Engineer: The target is an ArpU family phage packaging/lysis transcriptional regulator from Lentilactobacillus, or possibly one domain of it: MYFGRINKDKTIENSRRVLEKYEYMHNIELRELVSLQSPIMSDEPKAQNVNNSSEDKAIRFVQAKSYCSTVRNAIEVIENEVYRIILQDTYLVSNFQGNRSVMDHIASSGNRIEEAQFYRIKNEALICFAEVCPPVYIDNDMQKTFELLAFR

The starting design is an 84-residue minibinder: MERRERERDRRRERRKKRKKEKRIKLLLDLIKYELQNSSDLFDFVAKKAEKTGDPEALERVYGNMKQQLAALIIVLKALKKEDS

A model of the two together, with the target as the first chain:
């Protein structure tokens, strides 16, 4: 990390890519719940014909849950409250209500920023997110983790 | 001939077995990933709890980690407990 300069534009882009996928993964997390019961019952007739769709759904669920938990926890560890509000209201909601709504929330939290500063502060939040978020599996095949910090 | 049918059936069974093995490996890799991520994030959350005197963020992150690992272990056990 400290051996190279951060490529800010690429790091911001990487953070956006990870955060923008949250809604998709969260919908999977909500719809494909894994019960405490086994997804496969070995005493069922034709146990050898167990539906692969059930196993695939369970794997998709735990992948989605892992992804969403990582993103949520990374934002949680950010110390700056304004950064957390920007990231949560922009990316962790199912219906983004626009930058004005985010600024209203910041104001109601007892913080104040000017509208002219908003995009600069949002970019700072995205860089901060990249600094704390562990590498994530952004592709469904789980081949390789995706590093958020980019270097020159 | 029966020999060709048996060979085709054997190839199908080998593909199913390899697919299951890939799924188990994927879940084990995800468990390892969750443990590494929890360690990295725990330092941040512990530092925040110490600074603020409020353990709530630590309890939330820890609770999320426990729930995720439990779900992974349940799915892994179900996949490994096959008849054949």
């Amino acid at each position: 990390m400290y051996f190279g300069r951060i490529n800010k534009d690429k790091t911001i882009e990487n953070s956006r890519r990870v955060l923008e996928k949250y809604e998709y993964m969260h919908n999977i997390e909500l719809r494909e719940l894994v019960s405490l019961q086994s997804p496969i019952m070995s005493d069922e007739p034709k146990a050898q014909n167990v539906n692969n769709s059930s196993e695939d759904k369970a794997i998709r669920f735990v992948q989605a849950k892992s992804y969403c938990s990582t993103v949520r926890n990374a934002i949680e560890v950010i110390e700056n409250e304004v950064y957390r509000i920007i990231l949560q209201d922009t990316y962790l909601v199912s219906n983004f209500q626009g930058n004005r709504s985010v600024m209203d929330h910041i104001a109601s939290s007892g913080n104040r920023i000017e509208e002219a500063q908003f995009y600069r502060i949002k970019n700072e939040a995205l860089i901060c997110f990249a600094e704390v978020c562990p590498p994530v599996y952004i592709d469904n095949d789980m081949q390789k983790t995706f590093e958020l910090l980019a270097f020159r | 001939m029966e020999r060709r049918e048996r060979e085709r059936d054997r190839r199908r069974e080998r593909r199913k077995k390899r697919k299951k093995e890939k799924r188990i490996k994927l879940l084990l890799d995800l468990i390892k990933y969750e443990l590494q991520n929890s360690s990295d994030l725990f330092d941040f959350v512990a530092k925040k709890a110490e600074k603020t005197g409020d353990p709530e963020a630590l309890e939330r992150v820890y609770g999320n980690m426990k729930q995720q690992l439990a779900a992974l272990i349940i799915v892994l056990k179900a996949l490994k407990k096959e008849d054949s």

Where do they meet?

Analyst: Two binder helices lie along a mostly helical stretch of the target, running from acidic E55 and D56, past nonpolar I59 and V62, to V77 and E79. The target's loop residues P134, P135 and M142 flank it. All structures and outcomes here are computed rather than measured.

Engineer: Each step is compared with the reference, the best design so far. What does R23L do in the binder's first helix?

Analyst: It underperforms in silico. R23 forms salt bridges with the target's E55 and D56 and rests against I59. Leucine is uncharged, and the variant has no reliable placement on the target, which suggests the charge pairing matters.

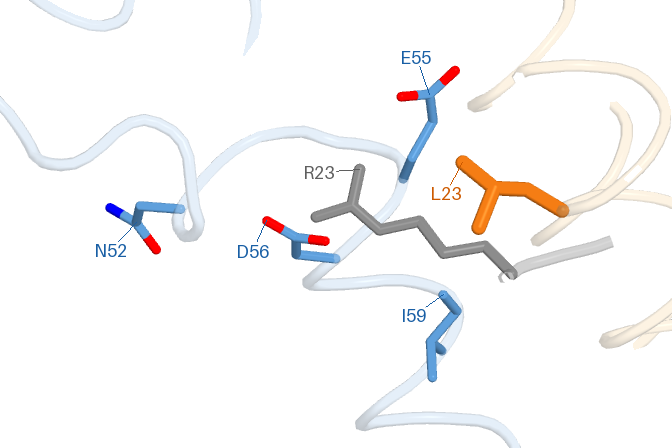
R23L near the target's E55, D56 and I59, with the old side chain gray, the new one orange and target residues blue. Each close-up shows one of several predicted models, with close polar atoms joined by dashes; only those that persist from model to model count as bonds in the text.

Engineer: And L41P, further along that helix?

Analyst: Predicted affinity falls. L41 packs against the target's V77 and P134, whereas the proline variant yields no trustworthy complex. Proline lacks the backbone NH that a helix needs for hydrogen bonding, so it may distort the helix as well as shorten the side chain.

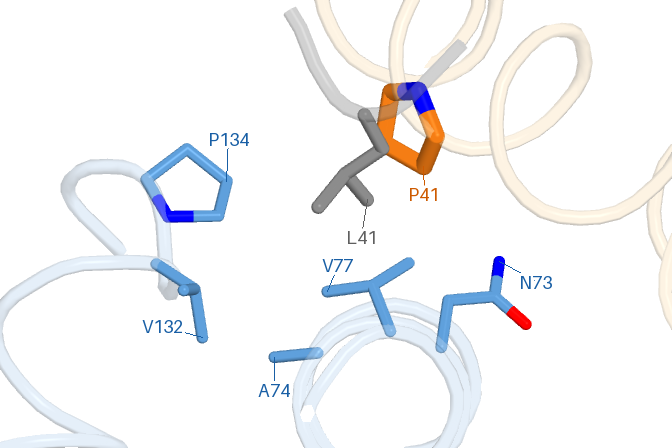
L41P beside the target's V77 and P134.

Engineer: How does L30V fare?

Analyst: Computed binding goes down. L30 nestles among the target's V62, Q63, S66 and M142, and with valine the binding mode becomes uncertain. Valine is still nonpolar, but it is shorter and less suited to helices, so it probably fills this spot poorly.

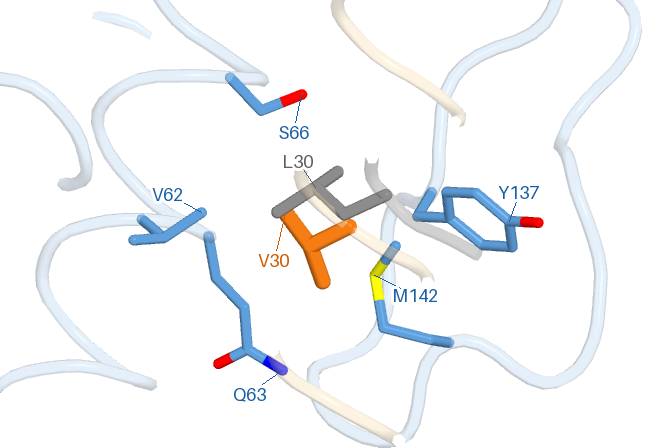
L30V among the target's V62, Q63, S66 and M142.

Engineer: What about Q67N, in the second helix?

Analyst: Predicted affinity is about the same. Q67 leans on the target's K65, which the shorter asparagine only grazes. Elsewhere, binder R23 gains contact with the target's N52, and binder N37 hydrogen-bonds to the target's T70. With no net gain, the reference keeps glutamine.

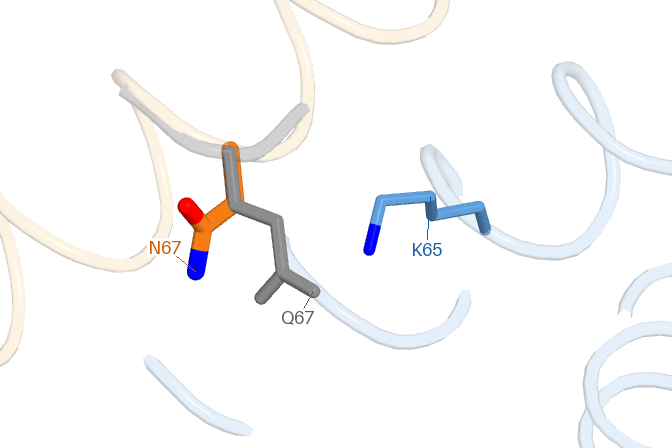
Q67N next to the target's K65.

Engineer: What happens with L27H, in the first helix?

Analyst: The modelled interface deteriorates. L27 only brushes the target's I59 and V62, yet the histidine variant cannot be placed with confidence. Such light contacts do not explain the result.

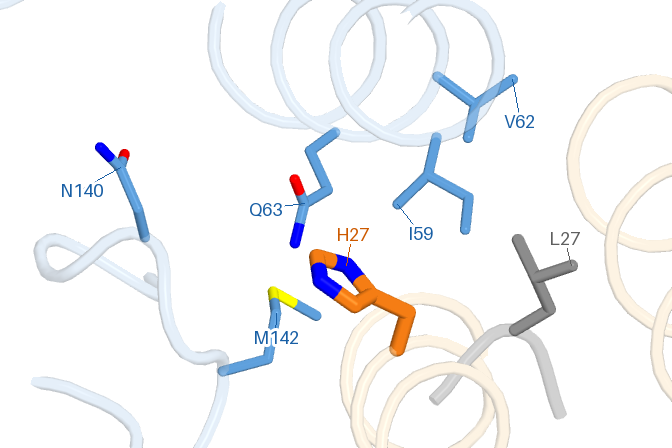
L27H, laid onto the reference's pose, near the target's I59 and V62.

Engineer: Suppose the change is R23I.

Analyst: That is expected to reduce affinity. Isoleucine could in principle pack against the target's I59, but it cannot replace arginine's salt bridges to E55 and D56, and no dependable arrangement emerges.

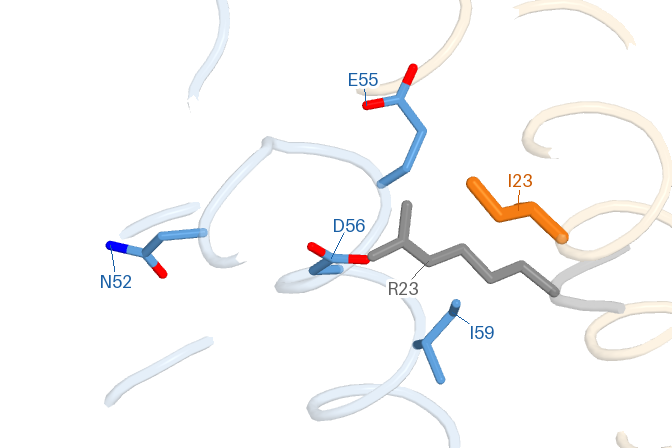
R23I facing the target's E55, D56 and I59.

Engineer: Where does L26W leave the design?

Analyst: It underperforms the reference in silico. L26, in the first helix, lies against the target's Q63 and M142. With tryptophan the docking is unresolved, possibly because its rigid double ring is too bulky for that space.

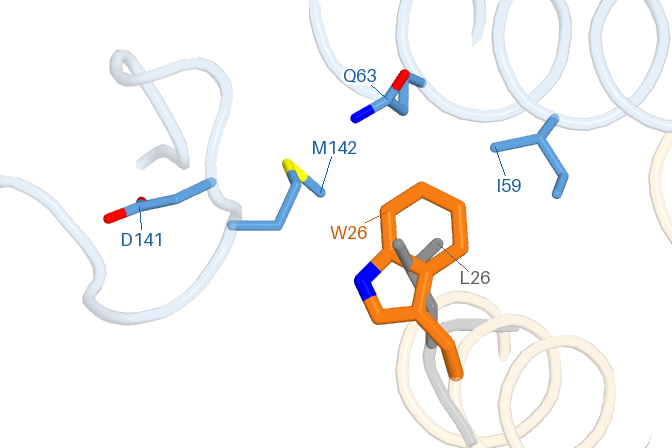
L26W by the target's Q63 and M142.

Engineer: What comes of L27M?

Analyst: Computed binding drops. Leucine's slight contact with the target's I59 and V62 gives way to an uncertain complex, even though methionine is nonpolar. Since histidine also fares worse, leucine's particular shape may matter, perhaps for packing the binder's own helices.

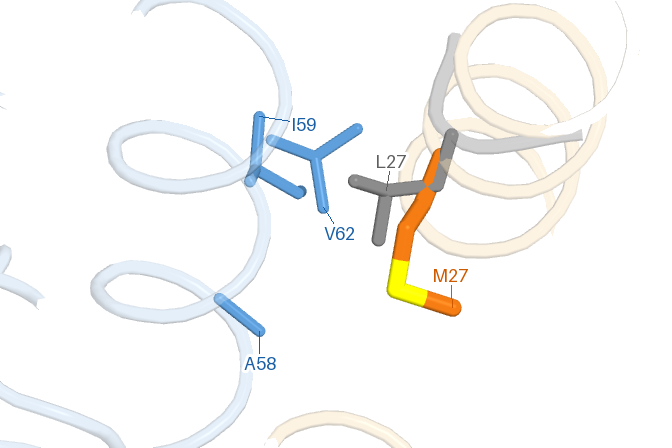
L27M close to the target's A58, I59 and V62.

Engineer: And if the change is L30K?

Analyst: Predicted affinity declines. Lysine brings a charge to where leucine packs with the target's V62, Q63, S66 and M142, and the model finds no convincing fit. Together with valine, this suggests that the position needs both leucine's reach and its nonpolar character.

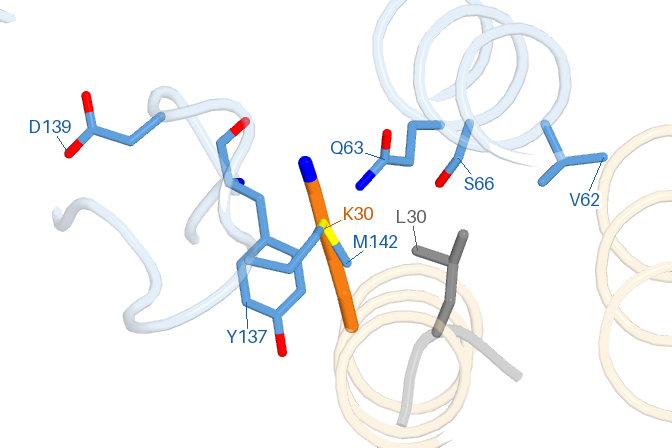
L30K, laid onto the reference's pose, among the target's V62, Q63, S66 and M142.

Engineer: How about R23A?

Analyst: It too is expected to reduce affinity. Alanine offers neither a charge for the target's E55 and D56 nor much surface for I59, and the binder's placement is again doubtful. Leucine, isoleucine and alanine differ in size and shape but all lack the positive charge, making its loss the likeliest cause.

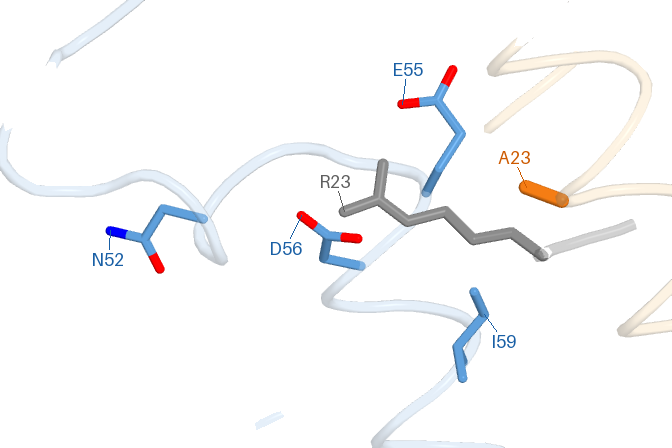
R23A opposite the target's E55, D56 and I59.

Engineer: What does L79W do, late in the second helix?

Analyst: The modelled interface worsens. L79 rests against the target's E55, the same glutamate that binder R23 pairs with. The tryptophan variant has no credible docked structure, so a large ring may crowd this end of the site.

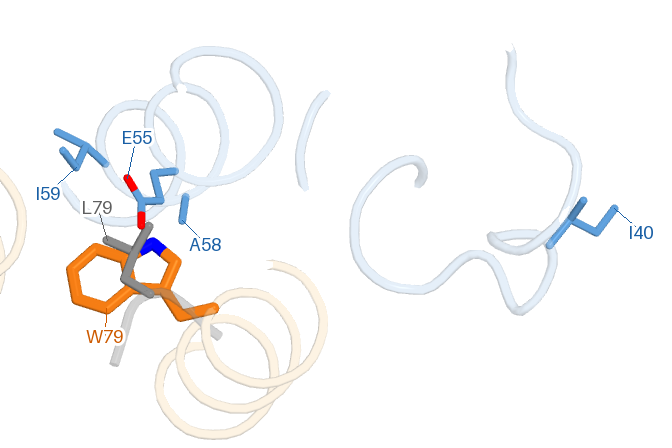
L79W near the target's E55, A58 and I59.

Engineer: What is the effect of V45A, in the first helix?

Analyst: Predicted affinity rises sharply, and this becomes the reference. V45 packs against the target's V77, which alanine hardly reaches, but the neighbors rearrange. Binder K48 now lies on the target's V77 and hydrogen-bonds to the backbone of I78, while binder L41 trades the target's V77 for A74. The smaller, helix-friendly residue seems to let this stretch settle into a better fit, so giving up a contact can pay.

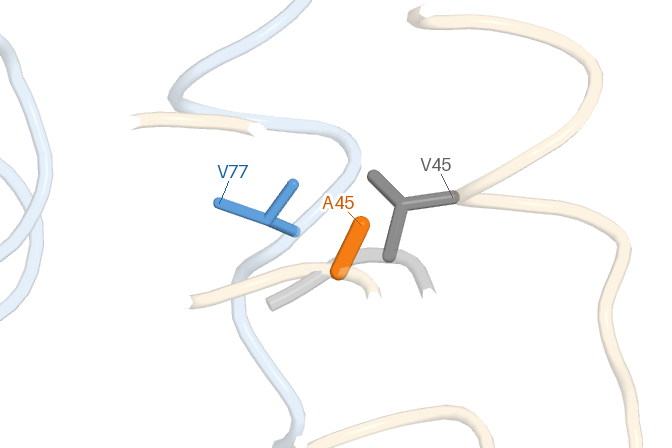
V45A beside the target's V77.

Engineer: With A45 carried forward, what does L79F do?

Analyst: Computed binding goes down. Phenylalanine keeps leucine's contact with the target's E55 and adds I59. However, binder Q68 loses its hydrogen bond to the target's V62 backbone and shifts from S66 to S69. The ring may nudge the second helix out of place, consistent with tryptophan being too bulky here.

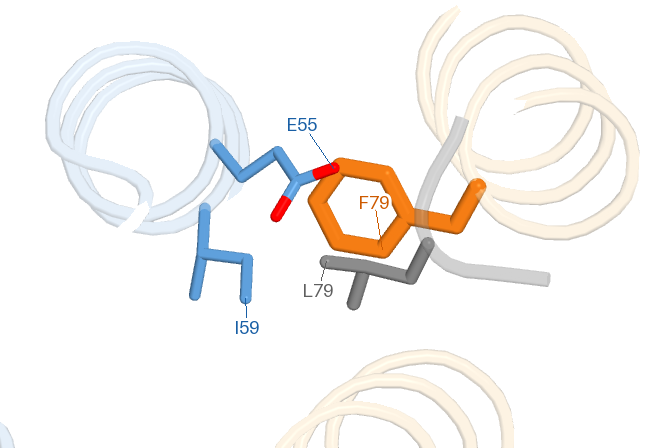
L79F against the target's E55 and I59.

Engineer: And L41H?

Analyst: It underperforms in silico by a wide margin. In the reference, L41 touches the target's N73, A74 and P134; histidine keeps N73 and P134 but exchanges A74 for T70. Binder Y33 and N64 also lose packing against the target's T145 and N73, respectively. A plausible reason is that the polar ring is partly buried without gaining a hydrogen bond to the target.

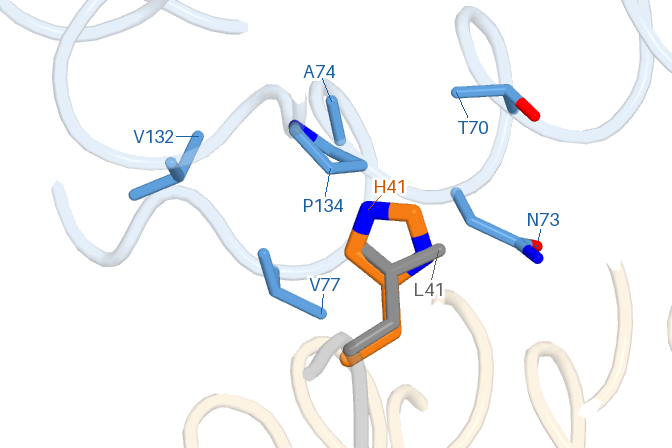
L41H among the target's T70, N73, A74 and P134.

Engineer: How does F44W compare, in the same helix?

Analyst: Computed binding is essentially level. Tryptophan covers the target's V77 and V132, just as phenylalanine does. This patch appears to accept either aromatic ring without rewarding extra size, and F44 stays.

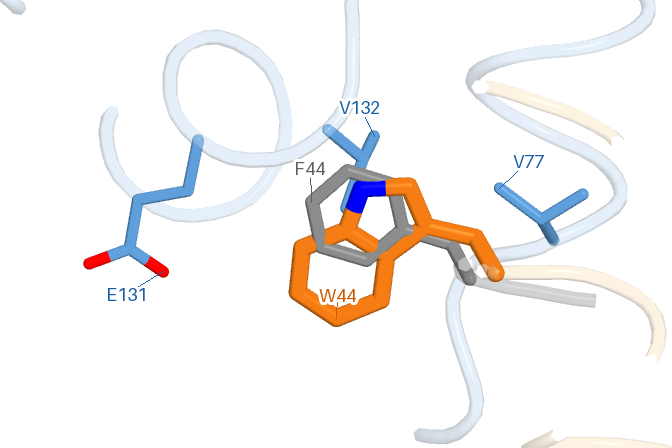
F44W alongside the target's V77 and V132.

Engineer: What follows from K48G?

Analyst: Predicted affinity falls. K48 hydrogen-bonds to the backbone of the target's E76 and I78 and packs along V77 and E79, while glycine retains only a faint touch on E79. Those interactions apparently outweigh any repulsion between the lysine and the target's nearby R84. Glycine may also loosen the first helix.

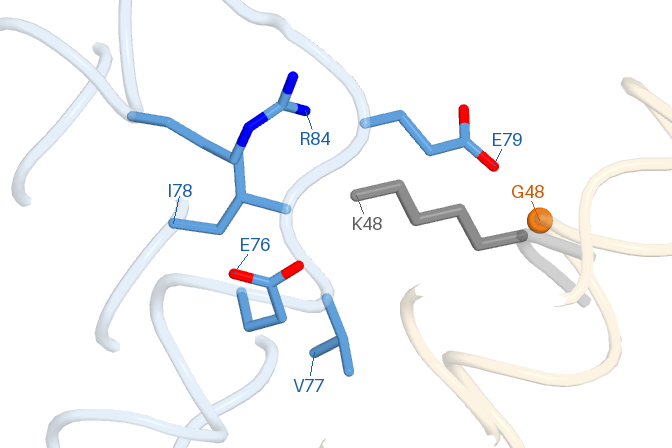
K48G near the target's E76, V77, I78, E79 and R84.

Engineer: What does L41F give?

Analyst: The modelled interface improves, making this the new reference. Phenylalanine keeps leucine's contacts with the target's N73, A74 and P134 and extends to T70 and V77. There are losses: binder E34 gives up its hydrogen bond to the target's S66, and binder Y33 and V61 leave the target's T145 and N73, respectively. Broader nonpolar packing presumably repays them. Set against histidine and proline, this points to a pocket that suits a large hydrophobic side chain on a regular helix.

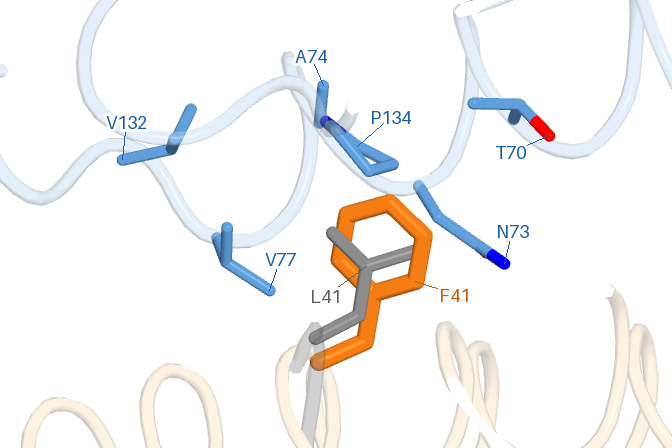
L41F surrounded by the target's T70, N73, A74, V77 and P134.

Engineer: And K19E, earlier in the first helix?

Analyst: Predicted affinity holds about steady. K19 has no lasting contact with the target, and glutamate only skims the target's N52. The charge reversal probably matters little because the position is peripheral. The reference keeps lysine.

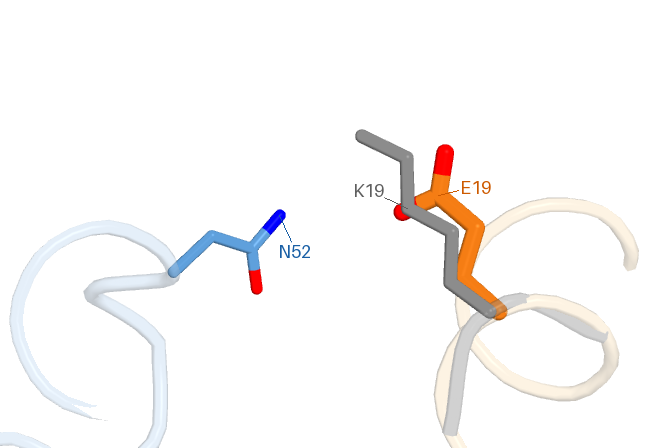
K19E near the target's N52.

Engineer: Which design is best overall?

Analyst: The one carrying V45A and L41F, which far outperforms the start in silico and has a confidently predicted interface: MERRERERDRRRERRKKRKKEKRIKLLLDLIKYELQNSSDFFDFAAKKAEKTGDPEALERVYGNMKQQLAALIIVLKALKKEDS

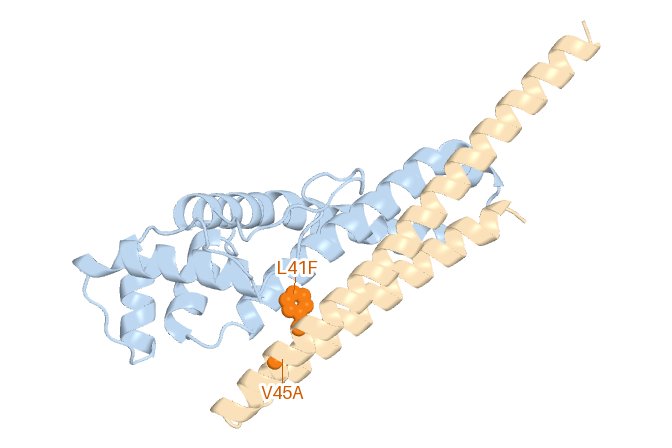
The whole final complex, with the target pale blue, the binder pale orange and the side chains that differ from the start as orange spheres.

Engineer: So what does this target want from a binder?

Analyst: The predictions favor a nonpolar middle with positive side chains at both ends. At one end, binder R23 pairs with the target's E55 and D56. At the other, binder K48 hydrogen-bonds to the target's E76 and I78 backbone. Binder K20, K51 and R60 add modelled salt bridges to the target's E55, E79 and E76, respectively, though no step tests them.

Between the ends, the predictions favor leucine at binder positions 26, 27 and 30, near the target's I59, V62 and M142. Around the target's V77 and P134, they favor phenylalanine at binder position 41, an aromatic ring at 44 and a small alanine at 45. Binder positions 19 and 67 tolerate the changes tried.

They argue against removing the charge at binder position 23, putting glycine at 48, placing large rings at 26 or 79, shortening or charging 30, and using proline or a polar ring at 41.